# Mutating a nanobody against a bacterial CsbD family protein

The starting design is a 124-residue nanobody modelled against a helical stretch of a bacterial CsbD family protein.

Target sequence: MSNLGERIKGKAEEIYGDAKERLGDALDNEQMQAEGRATELKGEARQEAAKAAERLGGMADEAKGNLKQVAGDLLNNEQMQAEGIAEELKGEARRKANQ

Starting nanobody: QVQLVESGGGLVQAGGSLRLSCAASGFISSISIMAWFRRAPGKEREFVAAILARHGVLFYTDSVKGRFTISRDHAKNTVSLQMNSLRPEDTAVYYCAALLKRIGNEPRGGFDYWGQGTRVTVSA

Backbone model:
Amino acid sequence: MSNLGERIKGKAEEIYGDAKERLGDALDNEQMQAEGRATELKGEARQEAAKAAERLGGMADEAKGNLKQVAGDLLNNEQMQAEGIAEELKGEARRKANQ
Amino acid sequence: QVQLVESGGGLVQAGGSLRLSCAASGFISSISIMAWFRRAPGKEREFVAAILARHGVLFYTDSVKGRFTISRDHAKNTVSLQMNSLRPEDTAVYYCAALLKRIGNEPRGGFDYWGQGTRVTVSA
Repeated sequence: MSNLGERIKGKAEEIYGDAKERLGDALDNEQMQAEGRATELKGEARQEAAKAAERLGGMADEAKGNLKQVAGDLLNNEQMQAEGIAEELKGEARRKANQ
Repeated sequence: QVQLVESGGGLVQAGGSLRLSCAASGFISSISIMAWFRRAPGKEREFVAAILARHGVLFYTDSVKGRFTISRDHAKNTVSLQMNSLRPEDTAVYYCAALLKRIGNEPRGGFDYWGQGTRVTVSA
């Protein structure tokens, strides 16, 4: 459950970051592009850390902590939009499970 | 290929609200991002808000955060901009724009399609 949640959150961050990078390019806004790229990379790193934790399942917290040492300070408002995407993805999973 | 038609502009008192709509037609499945821009008298066109077509990711310029809301009506292929707590400095012609999906990640700059604009005037 927590590893699935981390993978969903990471995918949402990747989607948000990619969108921000593309919008920044369209606006000729280098700062927005860089922030979007950084958020996209954070999302990818989160997904990789969650996948590694799943392979290592049941291991000590130290090992999980090292995998979660993925770079990045994040903007809280970007986190809120990424959480919105993650809730969408969870909602789709619940609807599919109920069919 | 893509046609954009804005509506909903008008005259409103400061503190009031106005809702703009942008109807998209043509090859709309090719649209990646829908956005609103505005051009105030004597100024350059500036970004206001954007929505990602597939996942509904939202972006706003700082001066409108908390006051403006961009949304999409999937059934009608429209994008709306709800403008609340309007100020005289929001006076501008508002344009709808569409950015198409790209093959690969090639940068291009700018938006691909634009509407003709709808005028918003906010009186003090």

Numbering runs sequentially along each chain, not by an antibody scheme. The nanobody's Ile33, Phe47, Ala50, Phe59 and Phe111 gather around target Leu23, while framework residues Phe37 and Phe47 cover target Leu27. CDR2 lies along the target's Ile15, Tyr16 and Ala19, and the CDR3 backbone hydrogen-bonds to its Asp25 and Ala26.

All structures and outcomes here are computed, and none has been checked by experiment. Each trial mutates the parent, meaning the best nanobody so far.

## Trial 1: Leu58Ser

Leu58 in CDR2 makes no lasting contact with the target. With serine, computed binding is essentially unchanged, and the smaller side chain finds no partner either.

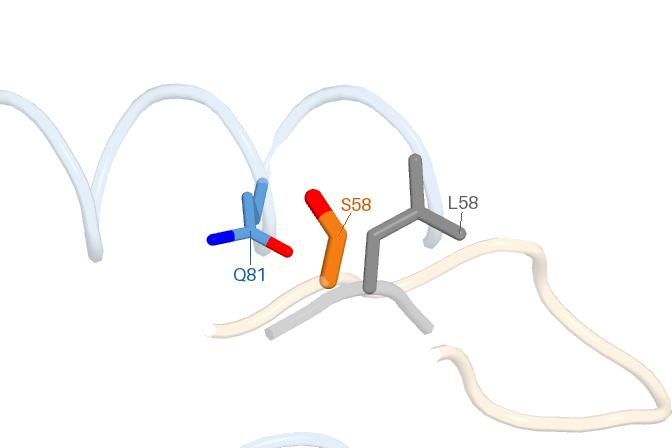
Leu58Ser near target Gln81, with the old side chain gray, the new one orange and the target residue blue. Each close-up shows one of several predicted models, with close polar atoms joined by dashes; the text follows the consensus of the predictions, so the two can differ.

## Trial 2: Arg54Tyr

Arg54, also in CDR2, has no consistent partner on the target. Tyrosine comes out level in the prediction. It too stays unengaged, which probably explains why losing the charge matters little.

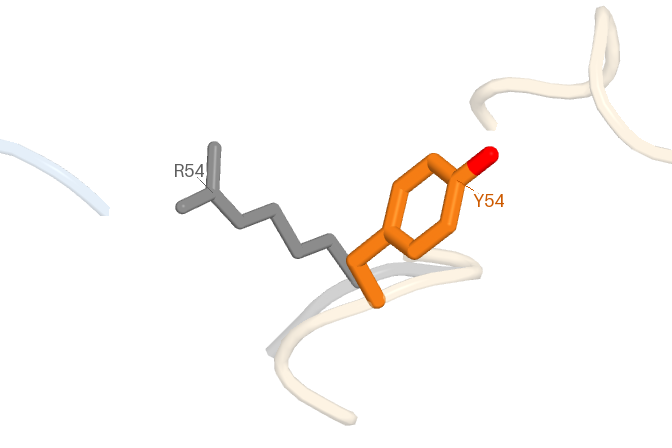
Arg54Tyr, with the parent overlaid on the new pose and no target residue near enough to draw.

## Trial 3: Val57Thr and Phe59Tyr

In CDR2, Val57 rests on target Tyr16, and Phe59 lies across target Tyr16, Ala19, Lys20 and Leu23. The double mutant comes out far behind in the prediction. It has no reliable pose to inspect. Both mutations bring hydroxyls to a largely nonpolar contact, a plausible cost, but this trial cannot separate them.

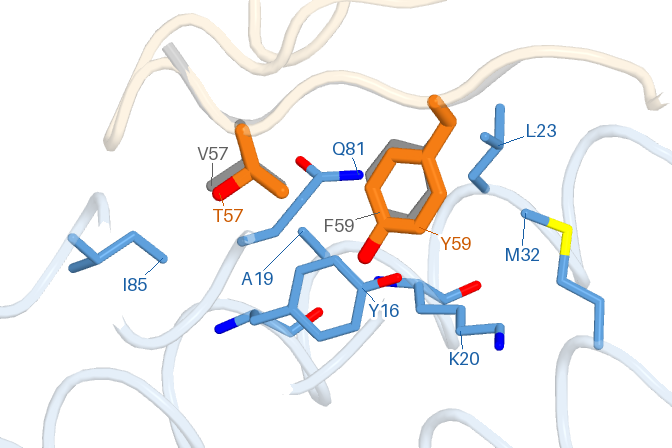
Val57Thr and Phe59Tyr overlaid on the parent's pose, near target Tyr16, Ala19, Lys20 and Leu23.

## Trial 4: Phe59Tyr

Here only Phe59 changes, in its seat between target Tyr16 and Leu23. Computed binding goes down, and the pose is again uncertain. A hydroxyl here probably sheds water without adequate compensation. The larger loss in trial 3 suggests that Val57Thr adds a penalty in that pairing.

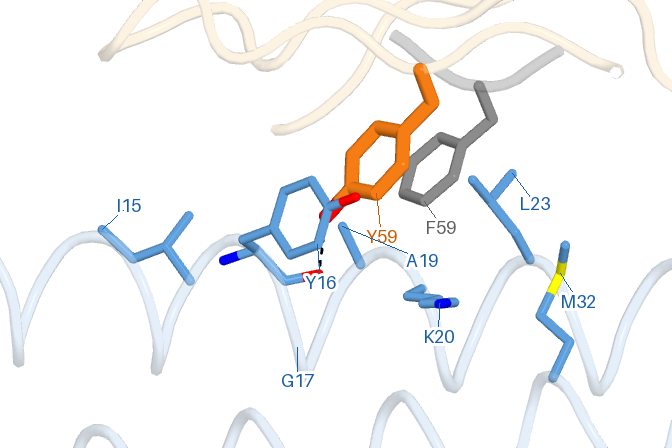
Phe59Tyr among target Tyr16, Ala19, Lys20 and Leu23.

## Trial 5: Phe59Arg and Leu99Phe

Phe59 spans the same patch, while Leu99 in CDR3 touches target Ala26. Together these mutations are expected to reduce affinity sharply. No dependable pose emerges. Burying a charge at 59 or crowding Ala26 with a ring could each be responsible.

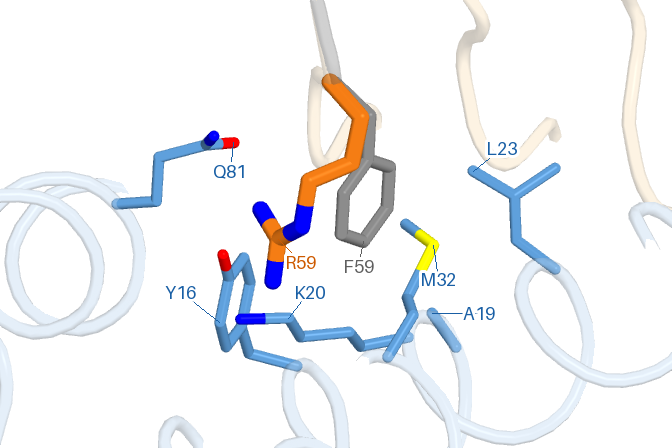
Phe59Arg overlaid on the parent's pose, near target Tyr16, Ala19, Lys20 and Leu23.

## Trial 6: Phe111Tyr

Phe111 in CDR3 leans against target Leu23 and Ala26. Computed binding drops steeply with tyrosine, and the nanobody cannot be placed with confidence. Since only a hydroxyl is added, this nonpolar corner seems to lack either the room or a partner for it.

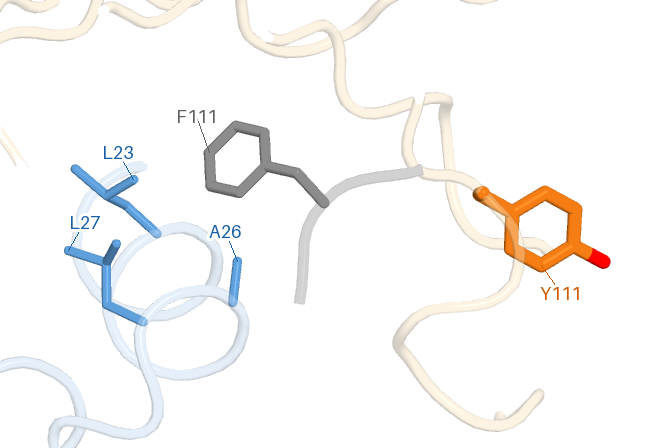
Phe111Tyr overlaid on the parent's pose, beside target Leu23, Ala26 and Leu27.

## Trial 7: Leu58Thr

Leu58, free of stable target contacts, now becomes threonine. The prediction hardly moves. Like serine, threonine does not engage the target, so the position appears tolerant.

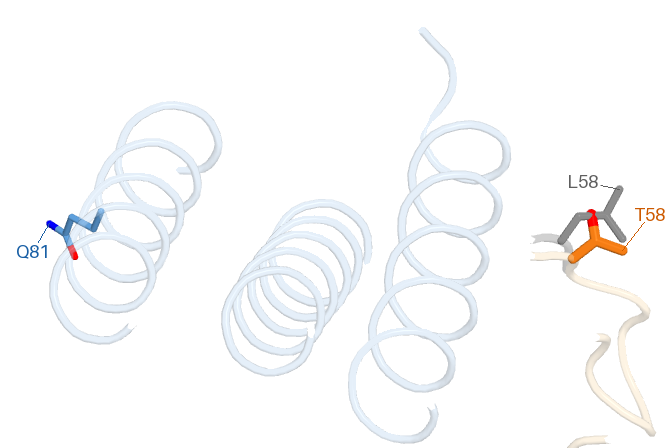
Leu58Thr near target Gln81.

## Trial 8: Pro107Ser

Pro107 in CDR3 only grazes target Asp25. Serine is expected to leave affinity about where it is. It hydrogen-bonds to Asp25, but the backbone bond from nanobody Arg108 to that residue disappears, so gain and loss may cancel.

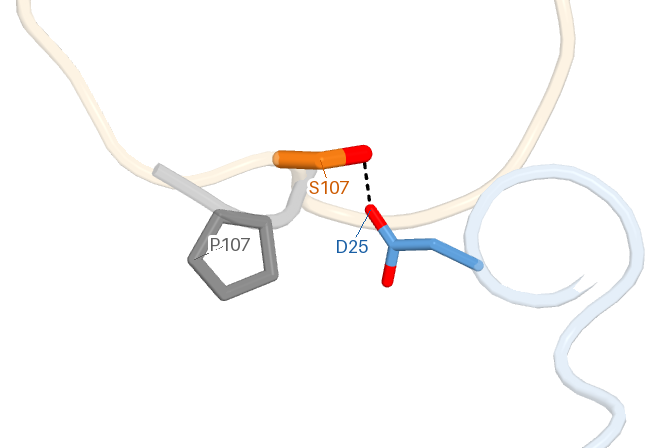
Pro107Ser beside target Asp25, with the parent overlaid on the new pose.

## Trial 9: Arg108Tyr

Arg108 in CDR3 makes that backbone hydrogen bond to target Asp25. The tyrosine variant ties with the parent in the prediction. It lies against Asp25 instead of bonding to it, apparently an even exchange.

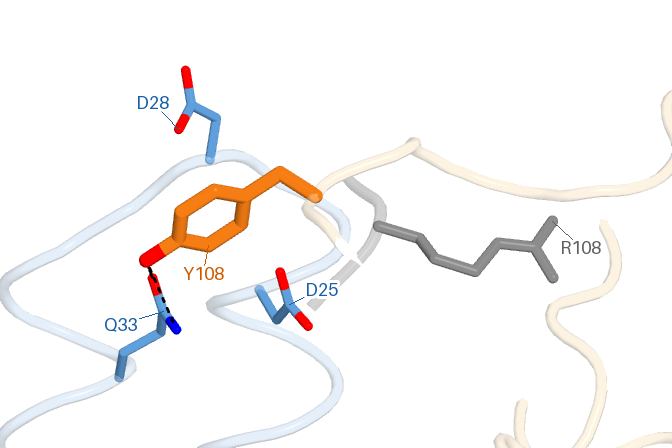
Arg108Tyr with target Asp25, Asp28 and Gln33.

## Trial 10: His55Lys

His55 in CDR2 sits against target Ile15. Computed binding holds steady with lysine, which keeps the contact, presumably through its aliphatic stem. The starting design is still the parent.

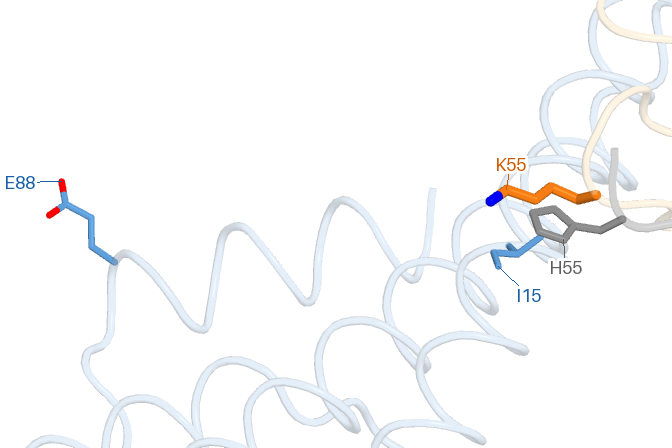
His55Lys with target Ile15 and Glu88.

## Trial 11: Ser32Asp

Ser32 in CDR1 just brushes target Arg22. Aspartate comes out ahead in the prediction. Its carboxylate forms a salt bridge with Arg22, and turning a marginal contact into a charge pair is the likely gain. Ser32Asp is carried forward.

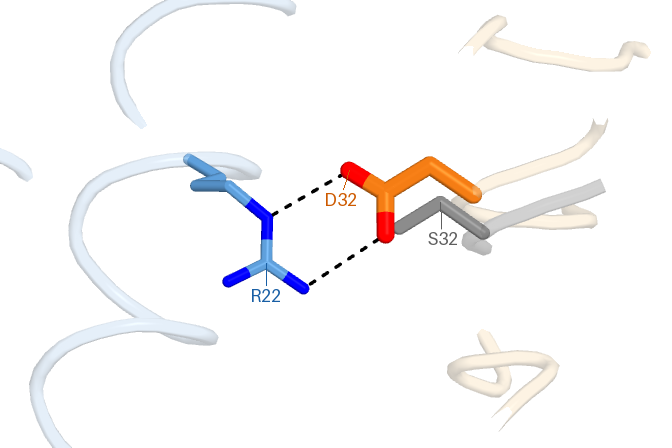
Ser32Asp beside target Arg22.

## Trial 12: Leu58Val and Gly110Arg

Leu58 still has no regular partner, while Gly110 in CDR3 shares a main-chain hydrogen bond with target Ala26. With both mutated, computed binding goes up. Val58 remains unengaged and Arg110 keeps the same backbone bond, so the contacts do not explain the gain. Neither mutation is tested alone, and both join Ser32Asp in the parent.

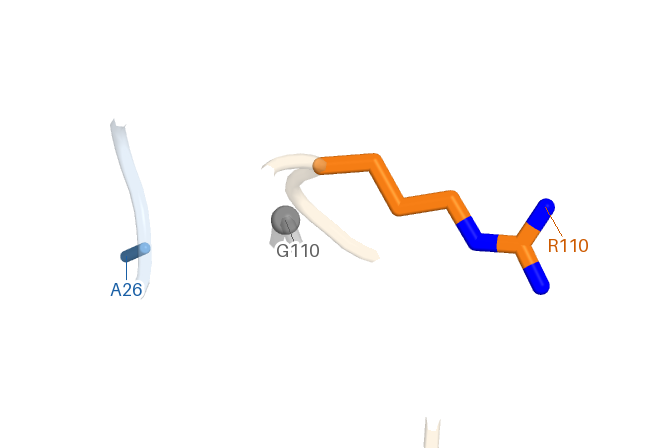
Gly110Arg beside target Ala26.

## Trial 13: Phe59Trp

In this parent, Phe59 still covers target Tyr16, Ala19, Lys20 and Leu23. Tryptophan is expected to reduce affinity. It keeps those contacts and adds a hydrogen bond to Tyr16, while nanobody Arg102 and Phe111 pick up target Arg22 and Leu23, respectively. However, Phe47 leaves target Leu23, Val57 leaves target Ala19, and Arg110 loses its backbone bond to target Ala26. The larger ring probably shifts the nanobody's seating at a cost the new contacts cannot repay.

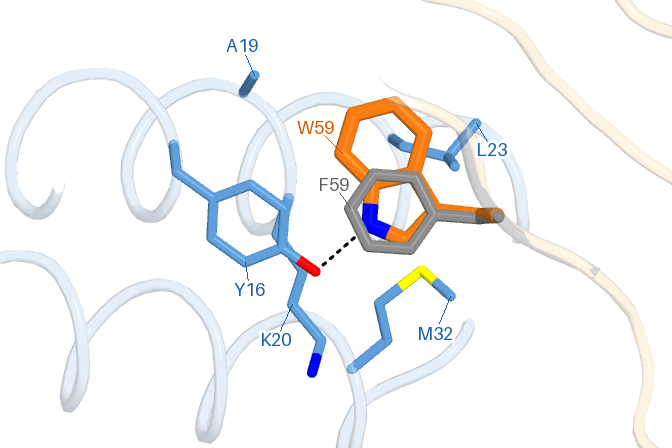
Phe59Trp among target Tyr16, Ala19, Lys20 and Leu23, with the parent overlaid on the new pose.

## Trial 14: His55Tyr

His55, resting on target Ile15, now becomes tyrosine. The prediction shows no real difference. Tyr55 keeps Ile15 and reaches target Ile85, Glu88 and Leu89. Nearby, nanobody Arg54 forms a salt bridge with target Glu92, Val58 makes a backbone hydrogen bond to target Gln81, and Val57 trades target Ala19 for Ile85. Why this broader footprint earns nothing is unclear, and the parent stays as it is.

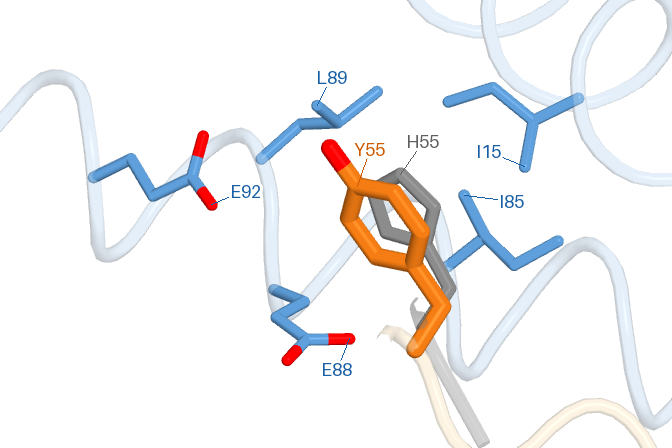
His55Tyr with target Ile15, Ile85, Glu88, Leu89 and Glu92, the parent overlaid on the new pose.

## Trial 15: Phe111Met

Phe111 contacts target Ala26 in the current parent. Methionine falls behind in the prediction. It only skims Ala26, suggesting that a flexible chain fills this space less well than a flat ring, even though both are hydrophobic.

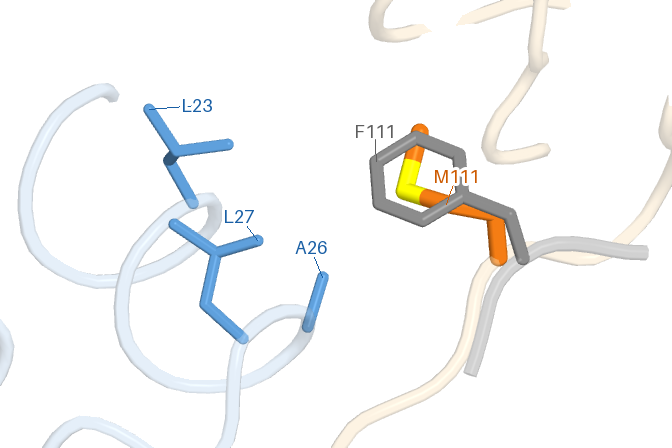
Phe111Met beside target Leu23, Ala26 and Leu27.

## Trial 16: Leu52Glu

Leu52 in CDR2 lies against target Ala19. Glutamate is expected to enhance affinity. It retains Ala19, runs alongside target Arg22 and forms a salt bridge with it, while nanobody Leu99 regains contact with target Ala26. Its methylenes probably preserve some of leucine's packing while delivering a complementary charge. The mutation is kept.

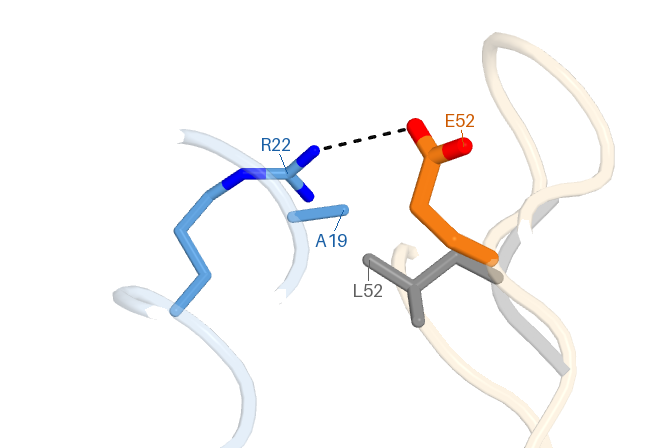
Leu52Glu with target Ala19 and Arg22.

## Ser32Asp, Leu52Glu, Leu58Val and Gly110Arg together

The best design of the series carries these four mutations and comes out far ahead of the start in the prediction, with an interface modelled at moderate confidence.

Final nanobody: QVQLVESGGGLVQAGGSLRLSCAASGFISSIDIMAWFRRAPGKEREFVAAIEARHGVVFYTDSVKGRFTISRDHAKNTVSLQMNSLRPEDTAVYYCAALLKRIGNEPRGRFDYWGQGTRVTVSA

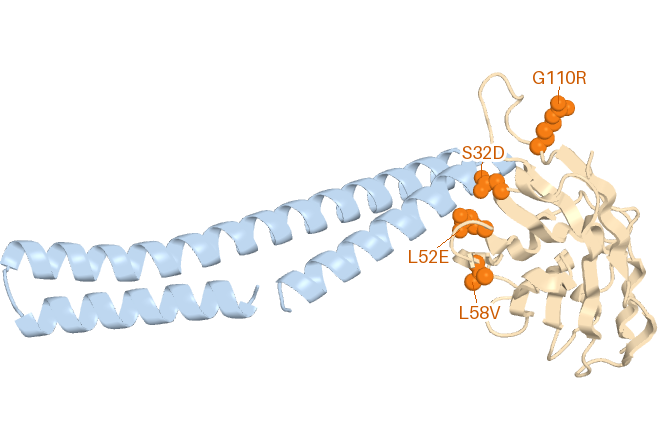
The whole final complex, with the target pale blue, the nanobody pale orange and the side chains that differ from the start as orange spheres.

## What this target wants from a binder

The predictions favor a close, nonpolar fit over the target's Tyr16, Ala19, Leu23, Ala26 and Leu27. The nanobody supplies it with Ile33, Phe37, Phe47, Ala50, Val57, Phe59, Leu99 and Phe111, although the first four are never varied. At both 59 and 111, phenylalanine is preferred to every alternative tried.

Beside that patch, they favor acidic side chains at nanobody positions 32 and 52, both paired with target Arg22. In the final model, nanobody Arg54 and Arg108 also form salt bridges with target Asp18 and Asp25, though Arg54 sits close to the like charge of Arg22. The backbones of Gly109 and Arg110 fasten CDR3 to target Asp25 and Ala26. Val58 and Arg110 are supported only as a pair, and the single mutations tried at 54, 55, 58, 107 and 108 make little computed difference.

The predictions argue against adding polarity or bulk at 59, and against adding a hydroxyl or giving up the ring at 111. They also give no reason to pursue extra contacts for their own sake, especially where these disturb the fit around target Leu23 and Ala26.